# Fitting a nanobody to a barrier-to-autointegration factor-like protein

How do you cover an oily patch of protein without burying the polar groups around it unpaired? That is the problem posed by this site on the barrier-to-autointegration factor-like protein of the naked mole-rat, Heterocephalus glaber. Its helices and loops present leucines, aromatic rings and glycines, interspersed with amide and charged side chains. The binder is a 124-residue nanobody with three recognition loops, CDR1 to CDR3.

Target sequence: MVTLGGPGGTKDMEPMSPGLRAFLSEPMGEKDVCWVDGVSRELAVNLVAKGFSKAYILLGQFLLMHKDEDEFQKWLIDCCGATECEARRSTTCLKEWCTCFL

Starting nanobody: QVQLVESGGGLVQPGGSLRLSCAASGFTLSNALMAWFRQAPGKEREGVSWLDPDGTTRTYVDSVKDRFTISRHNANNTVYLQMNMLKPEDTAIYYCAAVDLERVKIGLKDLAYWGQGTQVTVSS

The predicted pose of the binder on its target:
Amino acid sequence: MVTLGGPGGTKDMEPMSPGLRAFLSEPMGEKDVCWVDGVSRELAVNLVAKGFSKAYILLGQFLLMHKDEDEFQKWLIDCCGATECEARRSTTCLKEWCTCFL
Amino acid sequence: QVQLVESGGGLVQPGGSLRLSCAASGFTLSNALMAWFRQAPGKEREGVSWLDPDGTTRTYVDSVKDRFTISRHNANNTVYLQMNMLKPEDTAIYYCAAVDLERVKIGLKDLAYWGQGTQVTVSS
Repeated sequence: MVTLGGPGGTKDMEPMSPGLRAFLSEPMGEKDVCWVDGVSRELAVNLVAKGFSKAYILLGQFLLMHKDEDEFQKWLIDCCGATECEARRSTTCLKEWCTCFL
Repeated sequence: QVQLVESGGGLVQPGGSLRLSCAASGFTLSNALMAWFRQAPGKEREGVSWLDPDGTTRTYVDSVKDRFTISRHNANNTVYLQMNMLKPEDTAIYYCAAVDLERVKIGLKDLAYWGQGTQVTVSS
């Protein structure tokens, strides 16, 4: 078992942000990229300029990077202008969506 | 029945150039995200270059920036990787990869397709 609780237990009950909860509440469909939790208006403008206008297209990039969270976050920061916070939140959002729906 | 077939690898001296090709069938390039990956002996596979959905924006790992160029030719449904100023550390098997955006949109699994790879060896 690789998921052992350290001192203080597990994090299974960590609260979700409202944006993450909303995104996970239904299939992705044709939602715009701004629906991805952590994607600000400014980041969304940058992503649209690069051809990532829909959430499913951004998910495609995450999948193409083998769901590598560190690589995807670095790409968001370096190439798309994301802040560290935006990169972490949006990566978590896509990771959790994959867990729920794939 | 998506197929990706890489070609153009080989042995080249340091400073030389190679152009890799990735011929795609079973889908149109505008319906996919395309990338090149490489794997050197004893190392993990790493991303090298990605072509953004608009077909004009290109992303590269820092180690190949300004030396490699990814491009797409719609007429023959082929993606290329032009590799200039090659170094011994570029020695690897190079793989073409694609994600079919229609399959992603409808939530299907196993969405990335990979070619069989083409060997690039840079040595004197």

All structures and outcomes here come from computation, and none from experiment. Residues are numbered sequentially along each chain, without an antibody numbering scheme. Edits are always on the binder, and each variant is made from and compared with the current lead, initially the starting nanobody.

## 1. Thr57Arg and Thr59Ala

In CDR2, Thr57 rests against the target's Lys50, and Thr59 against its Trp75 and Cys79. When it comes to this pair of edits, predicted binding gets worse. No reliable pose emerges. Arginine may be unwelcome beside a positive lysine, or alanine may give up useful packing, but the two effects cannot be separated.

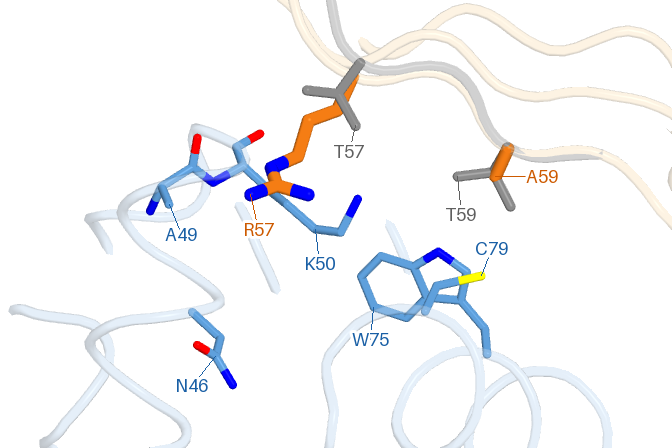
Thr57Arg and Thr59Ala overlaid on the lead's pose near target Lys50, Trp75 and Cys79, with old side chains gray, new ones orange and target residues blue. In every panel, a dashed line is a polar contact in that particular model; the description keeps to bonds found in a majority of the models.

## 2. Ala35Pro and Pro53Ala

Ala35 in CDR1 touches target Leu64, while Pro53 in CDR2 lies against target Gly51 and Phe52. This variant's computed affinity falls far below the current lead's, and its placement is uncertain. Proline lacks a backbone NH and could disturb the strand around position 35, although neither edit is tested alone.

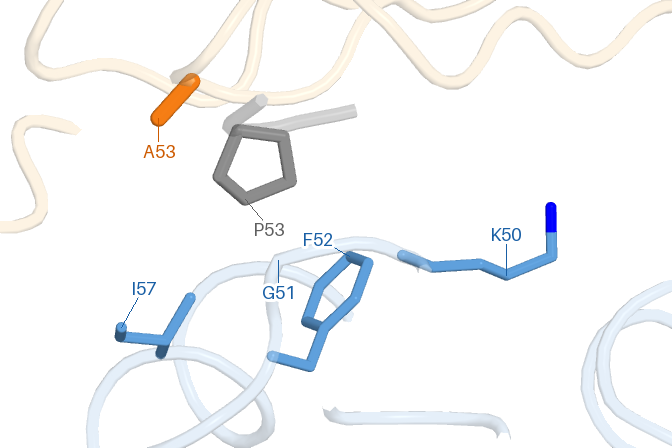
Pro53Ala overlaid on the lead's pose beside target Gly51, Phe52 and Ile57.

## 3. Thr59Val and Leu101Phe

Thr59 contacts the target's Trp75 and Cys79, and Leu101 in CDR3 contacts its Ile57. In silico, these edits should lower affinity sharply. The variant finds no convincing pose. Valine keeps threonine's shape without its hydroxyl, and phenylalanine adds a rigid ring, so either a lost polar group or crowding could be responsible.

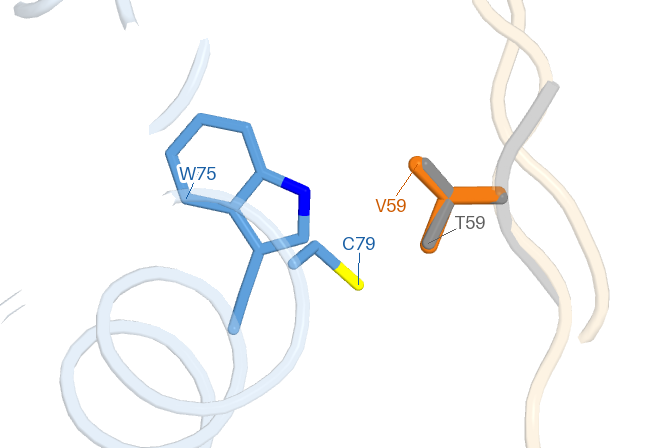
Thr59Val overlaid on the lead's pose next to target Trp75 and Cys79.

## 4. Pro53Leu

The binder's Pro53 sits against the target loop at Gly51 and Phe52. As far as predicted binding goes, leucine here is roughly neutral. It only grazes target Ile57, and binder Asp52 loses its contact with target Phe52. Proline's packing therefore seems dispensable, and the starting design remains the lead.

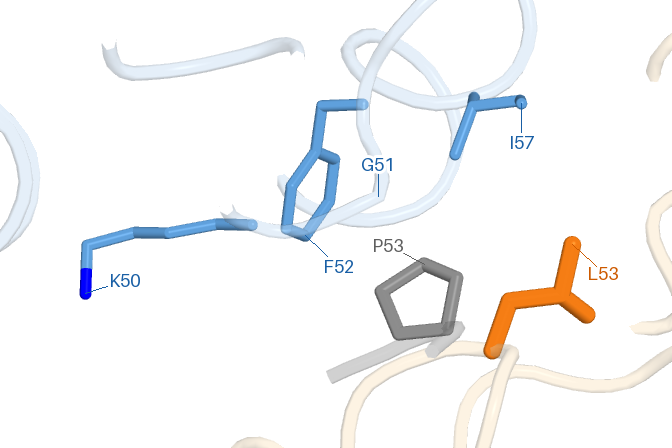
Pro53Leu among target Lys50, Gly51, Phe52 and Ile57.

## 5. Val104Phe

Val104 in CDR3 nestles against target Tyr56 and Leu59. With phenylalanine in its place, modelled binding gets worse, and no dependable pose is found. A compact, branched side chain probably fits this stretch of helix in a way that a broad ring cannot.

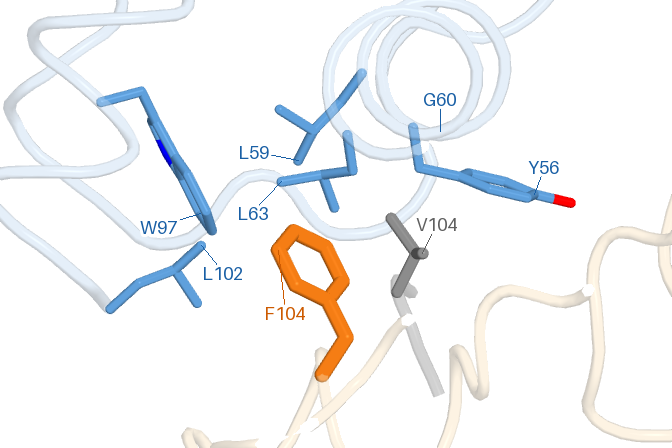
Val104Phe overlaid on the lead's pose near target Tyr56, Leu59 and Leu63.

## 6. Leu33Ile and Thr59Lys

Leu33 in CDR1 covers target Gly60 and Gln61, while Thr59 meets target Trp75 and Cys79. Predicted affinity drops steeply relative to the lead, leaving the binding geometry unresolved. Isoleucine branches closer to the backbone than leucine, and lysine brings charge to a largely nonpolar spot. Either could be costly.

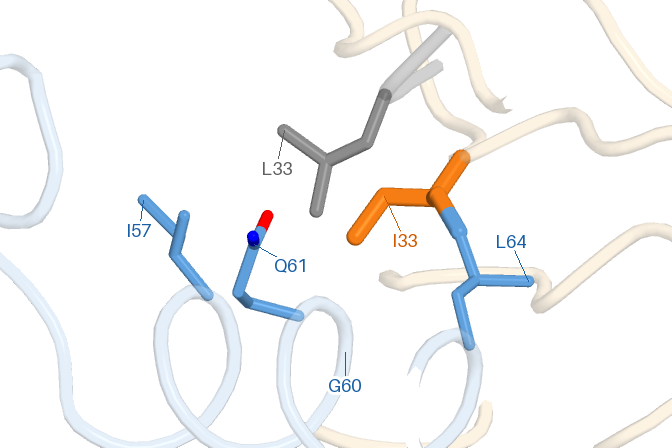
Leu33Ile overlaid on the lead's pose facing target Gly60, Gln61 and Leu64.

## 7. Lys105Arg and Ala112Leu

In CDR3, Lys105 lies against target Tyr56 and forms a salt bridge with target Glu30. Ala112 has no stable partner. In silico, the two edits should raise affinity, and both carry forward into a new lead.

Arg105 keeps the same partners and the salt bridge, while Leu112 reaches target Leu64. Arginine's flat, charged end suits a carboxylate beside an aromatic ring, and leucine adds nonpolar contact. Both are plausible contributors, but the credit belongs to the pair.

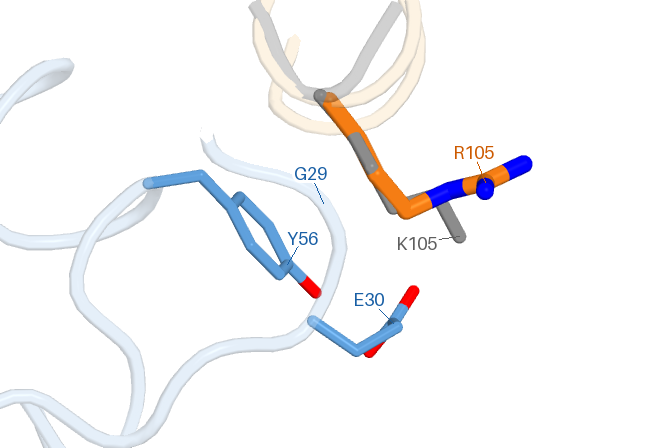
Lys105Arg beside target Glu30 and Tyr56.

## 8. Leu101Val

The binder's Leu101 leans on target Ile57. As far as predicted binding goes, shortening it to valine is detrimental. Val101 contacts target Tyr56 instead of Ile57. Both side chains are hydrophobic, so the loss probably reflects leucine's better reach and shape for this spot.

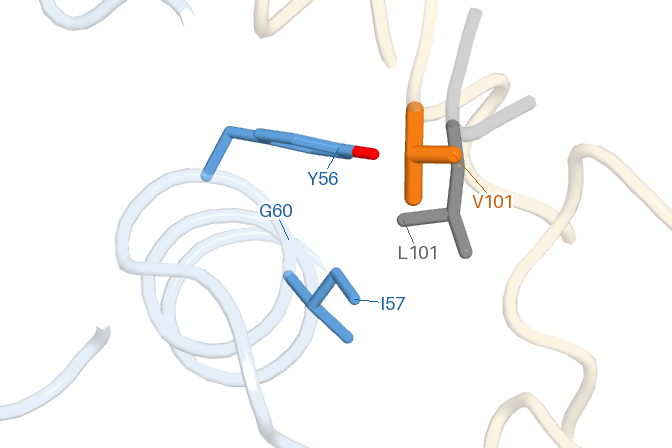
Leu101Val near target Tyr56, Ile57 and Gly60.

## 9. Leu101Phe and Leu112Ala

Leu101 touches target Ile57, and Leu112 touches target Leu64. When it comes to enlarging the first and trimming the second, predicted binding gets much worse. There is no trustworthy pose. Phe101 now appears in two poor variants, which casts suspicion on the ring, but each includes another edit.

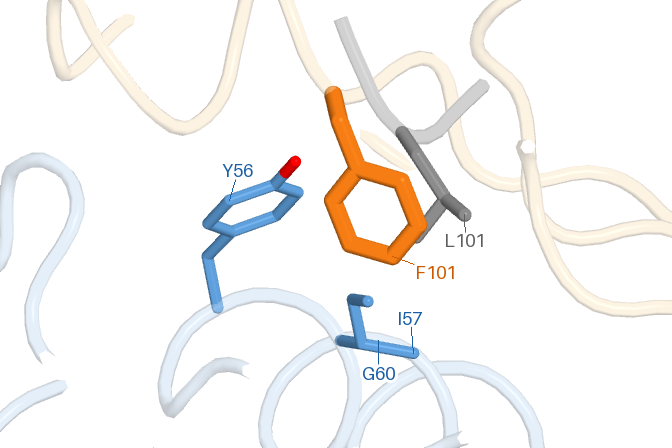
Leu101Phe overlaid on the lead's pose near target Tyr56, Ile57 and Gly60.

## 10. Leu33Arg

The binder's Leu33 lies over target Gly60 and Gln61. With arginine there, computed affinity decreases greatly relative to the lead, and the nanobody cannot be placed with confidence. Glycine has no side chain, so it lets a partner approach the helix closely. A long, charged residue is probably hard to bury in that space.

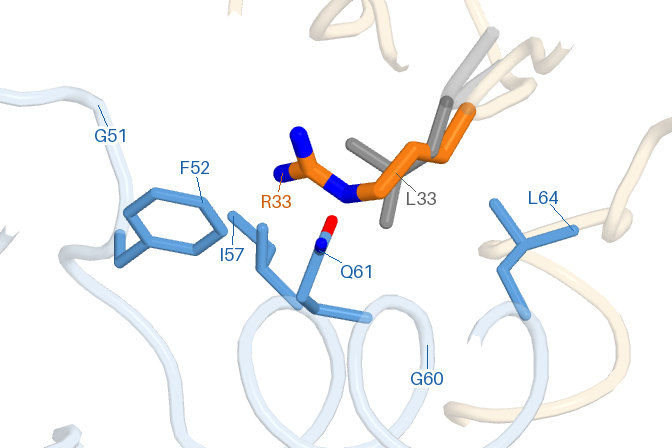
Leu33Arg overlaid on the lead's pose near target Ile57, Gly60 and Gln61.

## 11. Asp52Glu and Leu101Met

Asp52 in CDR2 forms a salt bridge with target Lys50, and Leu101 contacts target Ile57. In silico, these edits should lower affinity substantially. No clear pose results. Both look conservative, yet glutamate moves the charge outward and methionine trades a branch for a flexible chain. Which matters more is unknown.

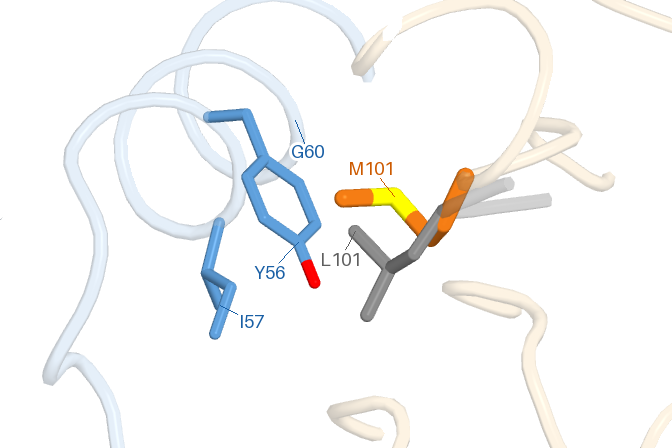
Leu101Met overlaid on the lead's pose beside target Tyr56, Ile57 and Gly60.

## 12. Pro53Ser and Thr57Met

In the current lead, Pro53 touches target Gly51, Phe52 and Ile57, while Thr57 just brushes target Lys50. For predicted binding, this pair is about neutral, and the lead is unchanged. Ser53 makes no lasting contact, whereas Met57 stretches across target Lys50, Phe52, Trp75 and Cys79. A gain may offset a loss, or both edits may matter little.

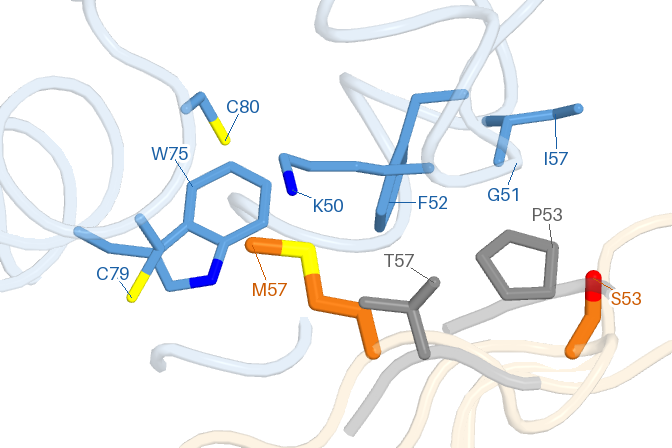
Pro53Ser and Thr57Met near target Lys50, Phe52, Trp75 and Cys79.

## 13. Val99His

Val99 in CDR3 sits against target Leu63 and Leu64. With histidine here, modelled binding gets far worse, and no credible pose remains. The larger, polar ring probably crowds these leucines, which offer no side-chain hydrogen bonds to repay its burial.

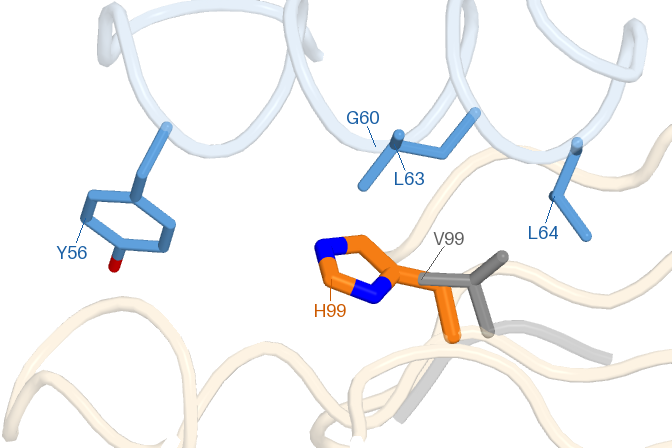
Val99His overlaid on the lead's pose by target Gly60, Leu63 and Leu64.

## 14. Leu112Met

The binder's Leu112 contacts target Leu64. With methionine, predicted affinity roughly matches the current lead's, so leucine stays. Met112 touches the same target residue, suggesting that this position is not particular about the shape of a medium-sized nonpolar side chain.

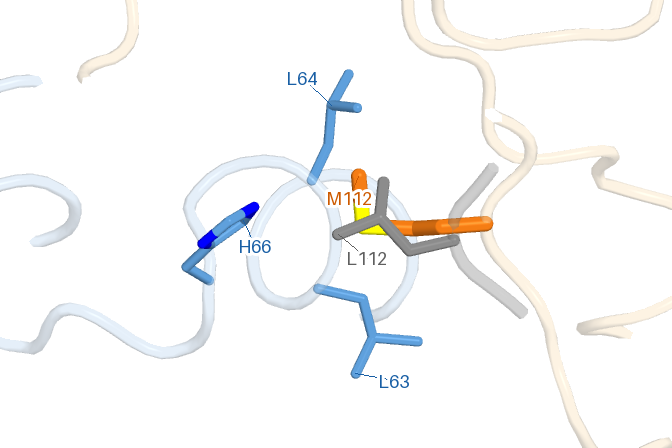
Leu112Met near target Leu63, Leu64 and His66.

## 15. Asp52Ile

The binder's Asp52 pairs its negative charge with target Lys50. In silico, isoleucine should leave affinity about where it is, and the edit is not kept.

Ile52 gives up the salt bridge and contacts target Phe52. Binder Thr57 gains a hydrogen bond to the backbone of target Lys50, while binder Pro53 loses touch with target Gly51 and Phe52. The salt bridge seems replaceable when other contacts compensate.

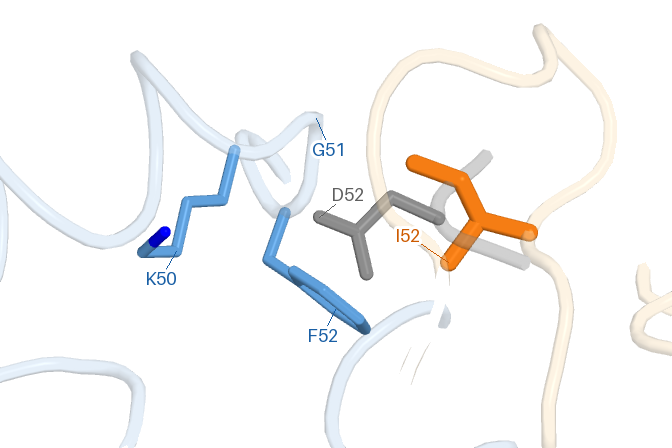
Asp52Ile beside target Lys50, Gly51 and Phe52.

## 16. Leu33Trp

The binder's Leu33 occupies the space above target Gly60 and Gln61. As far as predicted binding goes, tryptophan is severely detrimental, and it yields no settled pose. Since an uncharged ring fares badly just as arginine does, limited room is the simplest shared explanation.

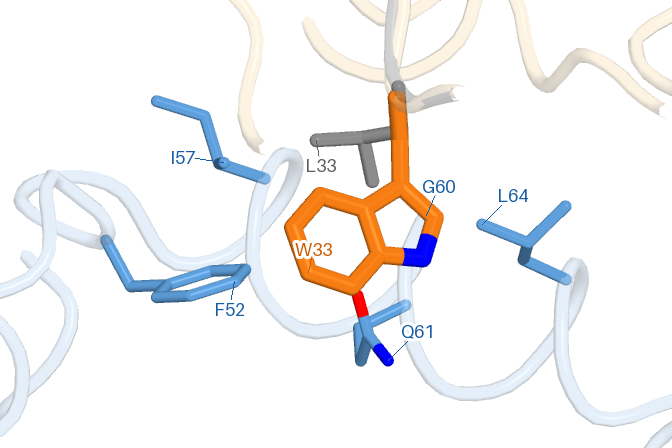
Leu33Trp overlaid on the lead's pose near target Gly60, Gln61 and Leu64.

## 17. Trp50Leu and Thr59Trp

Trp50 in CDR2 rests on target Leu64 and Met65, and Thr59 touches target Cys79. When it comes to these edits, predicted binding gets worse.

The nanobody shifts, with Leu50, Trp59 and its framework residue Phe37 all meeting target Leu64. Meanwhile, binder Pro53 leaves target Gly51 and Phe52, and binder Leu101 leaves target Ile57. Gathering around one leucine apparently does not repay the packing lost elsewhere.

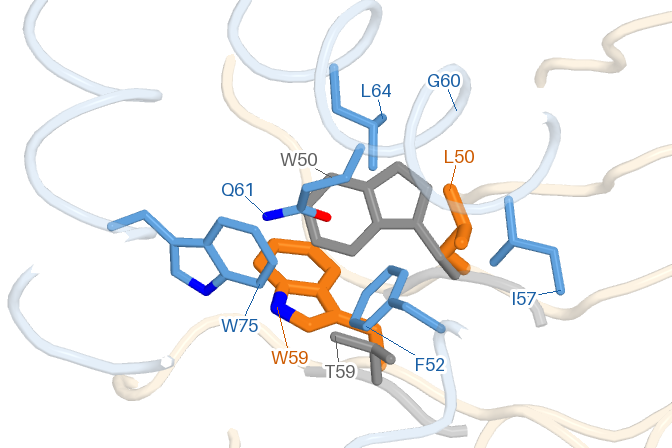
Trp50Leu and Thr59Trp, with the old binder laid onto the new pose, near target Gln61, Leu64 and Trp75.

## 18. Trp50His

The binder's Trp50 makes nonpolar contacts with target Leu64 and Met65. With histidine, computed affinity increases, and this variant becomes the current lead.

His50 hydrogen-bonds to target Gln61 and lies against target Trp75, while binder Asp54 gains contact with target Lys50. The smaller ring probably helps by giving the glutamine a polar partner. Unlike histidine at binder position 99, it has a side chain to bond with.

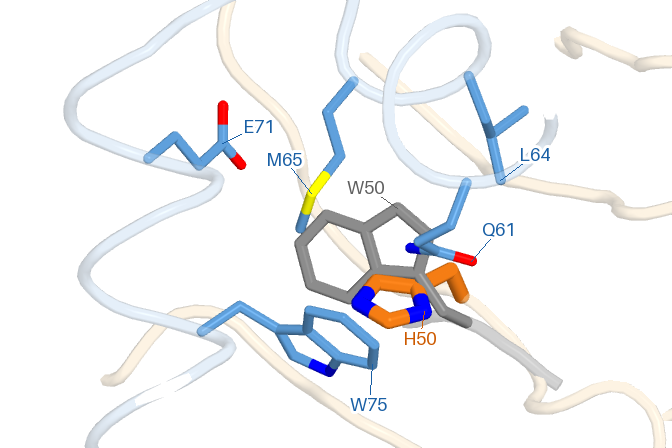
Trp50His among target Gln61, Leu64, Met65 and Trp75.

## 19. Leu111Asn

Leu111 in CDR3 rests on target Leu63. In silico, asparagine should raise affinity, and the edit carries forward.

Asn111 only skims target Leu63, which binder Val104 now reaches. Binder His50 loses contact with target Trp75, and binder Leu112 with target Leu64. CDR3 may settle differently, but these contacts do not clearly explain the gain.

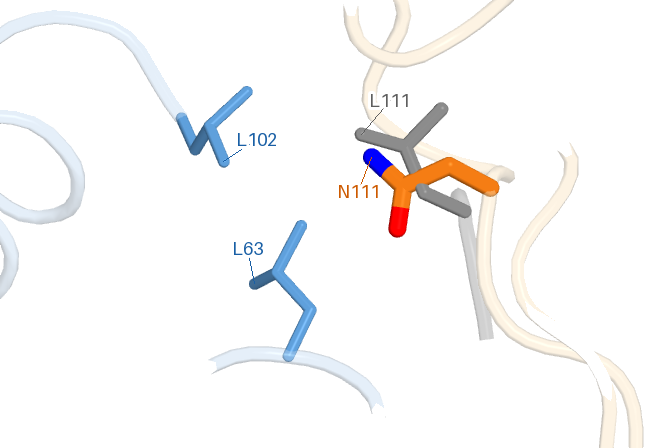
Leu111Asn near target Leu63 and Leu102.

The best design overall combines Trp50His, Lys105Arg, Leu111Asn and Ala112Leu. Its predicted binding is far better than the starting nanobody's, although confidence in the modelled interface is only moderate.

Final nanobody: QVQLVESGGGLVQPGGSLRLSCAASGFTLSNALMAWFRQAPGKEREGVSHLDPDGTTRTYVDSVKDRFTISRHNANNTVYLQMNMLKPEDTAIYYCAAVDLERVRIGLKDNLYWGQGTQVTVSS

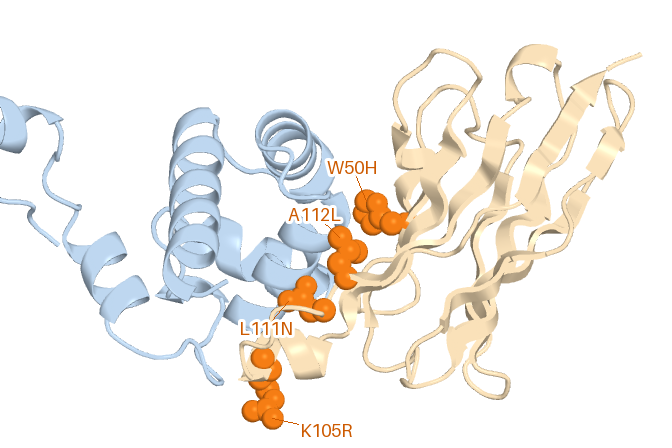
The whole final complex, with the target pale blue, the binder pale orange and the side chains that differ from the start as orange spheres.

## What this target wants from a binder

The predictions favor closely fitted aliphatic side chains along the target helix from Tyr56 to Leu64. On the binder, that means Leu33 over target Gly60 and Gln61, Val99 against target Gly60, Leu63 and Leu64, Leu101 on target Ile57, and Val104 against target Tyr56, Leu59 and Leu63. Small Ala35 also touches target Leu64.

Around this core, the models favor polar residues with definite partners. Binder His50 hydrogen-bonds to target Gln61, and binder Arg105, introduced together with Leu112, pairs with target Glu30. Binder Asp52 and Asp54 engage target Lys50 through a salt bridge and a backbone hydrogen bond respectively, though isoleucine can stand in at 52. Binder positions 53 and 112 tolerate some variation, and 111 prefers asparagine to leucine for reasons that remain unclear.

The predictions argue against bulky rings at binder positions 33, 99 and 104, arginine at 33, and shortening Leu101. Every variant that alters binder Thr59 also fares worse, but always alongside another edit, so keeping it is only a precaution. At the hydrophobic center of this site, fit appears to matter more than added bulk.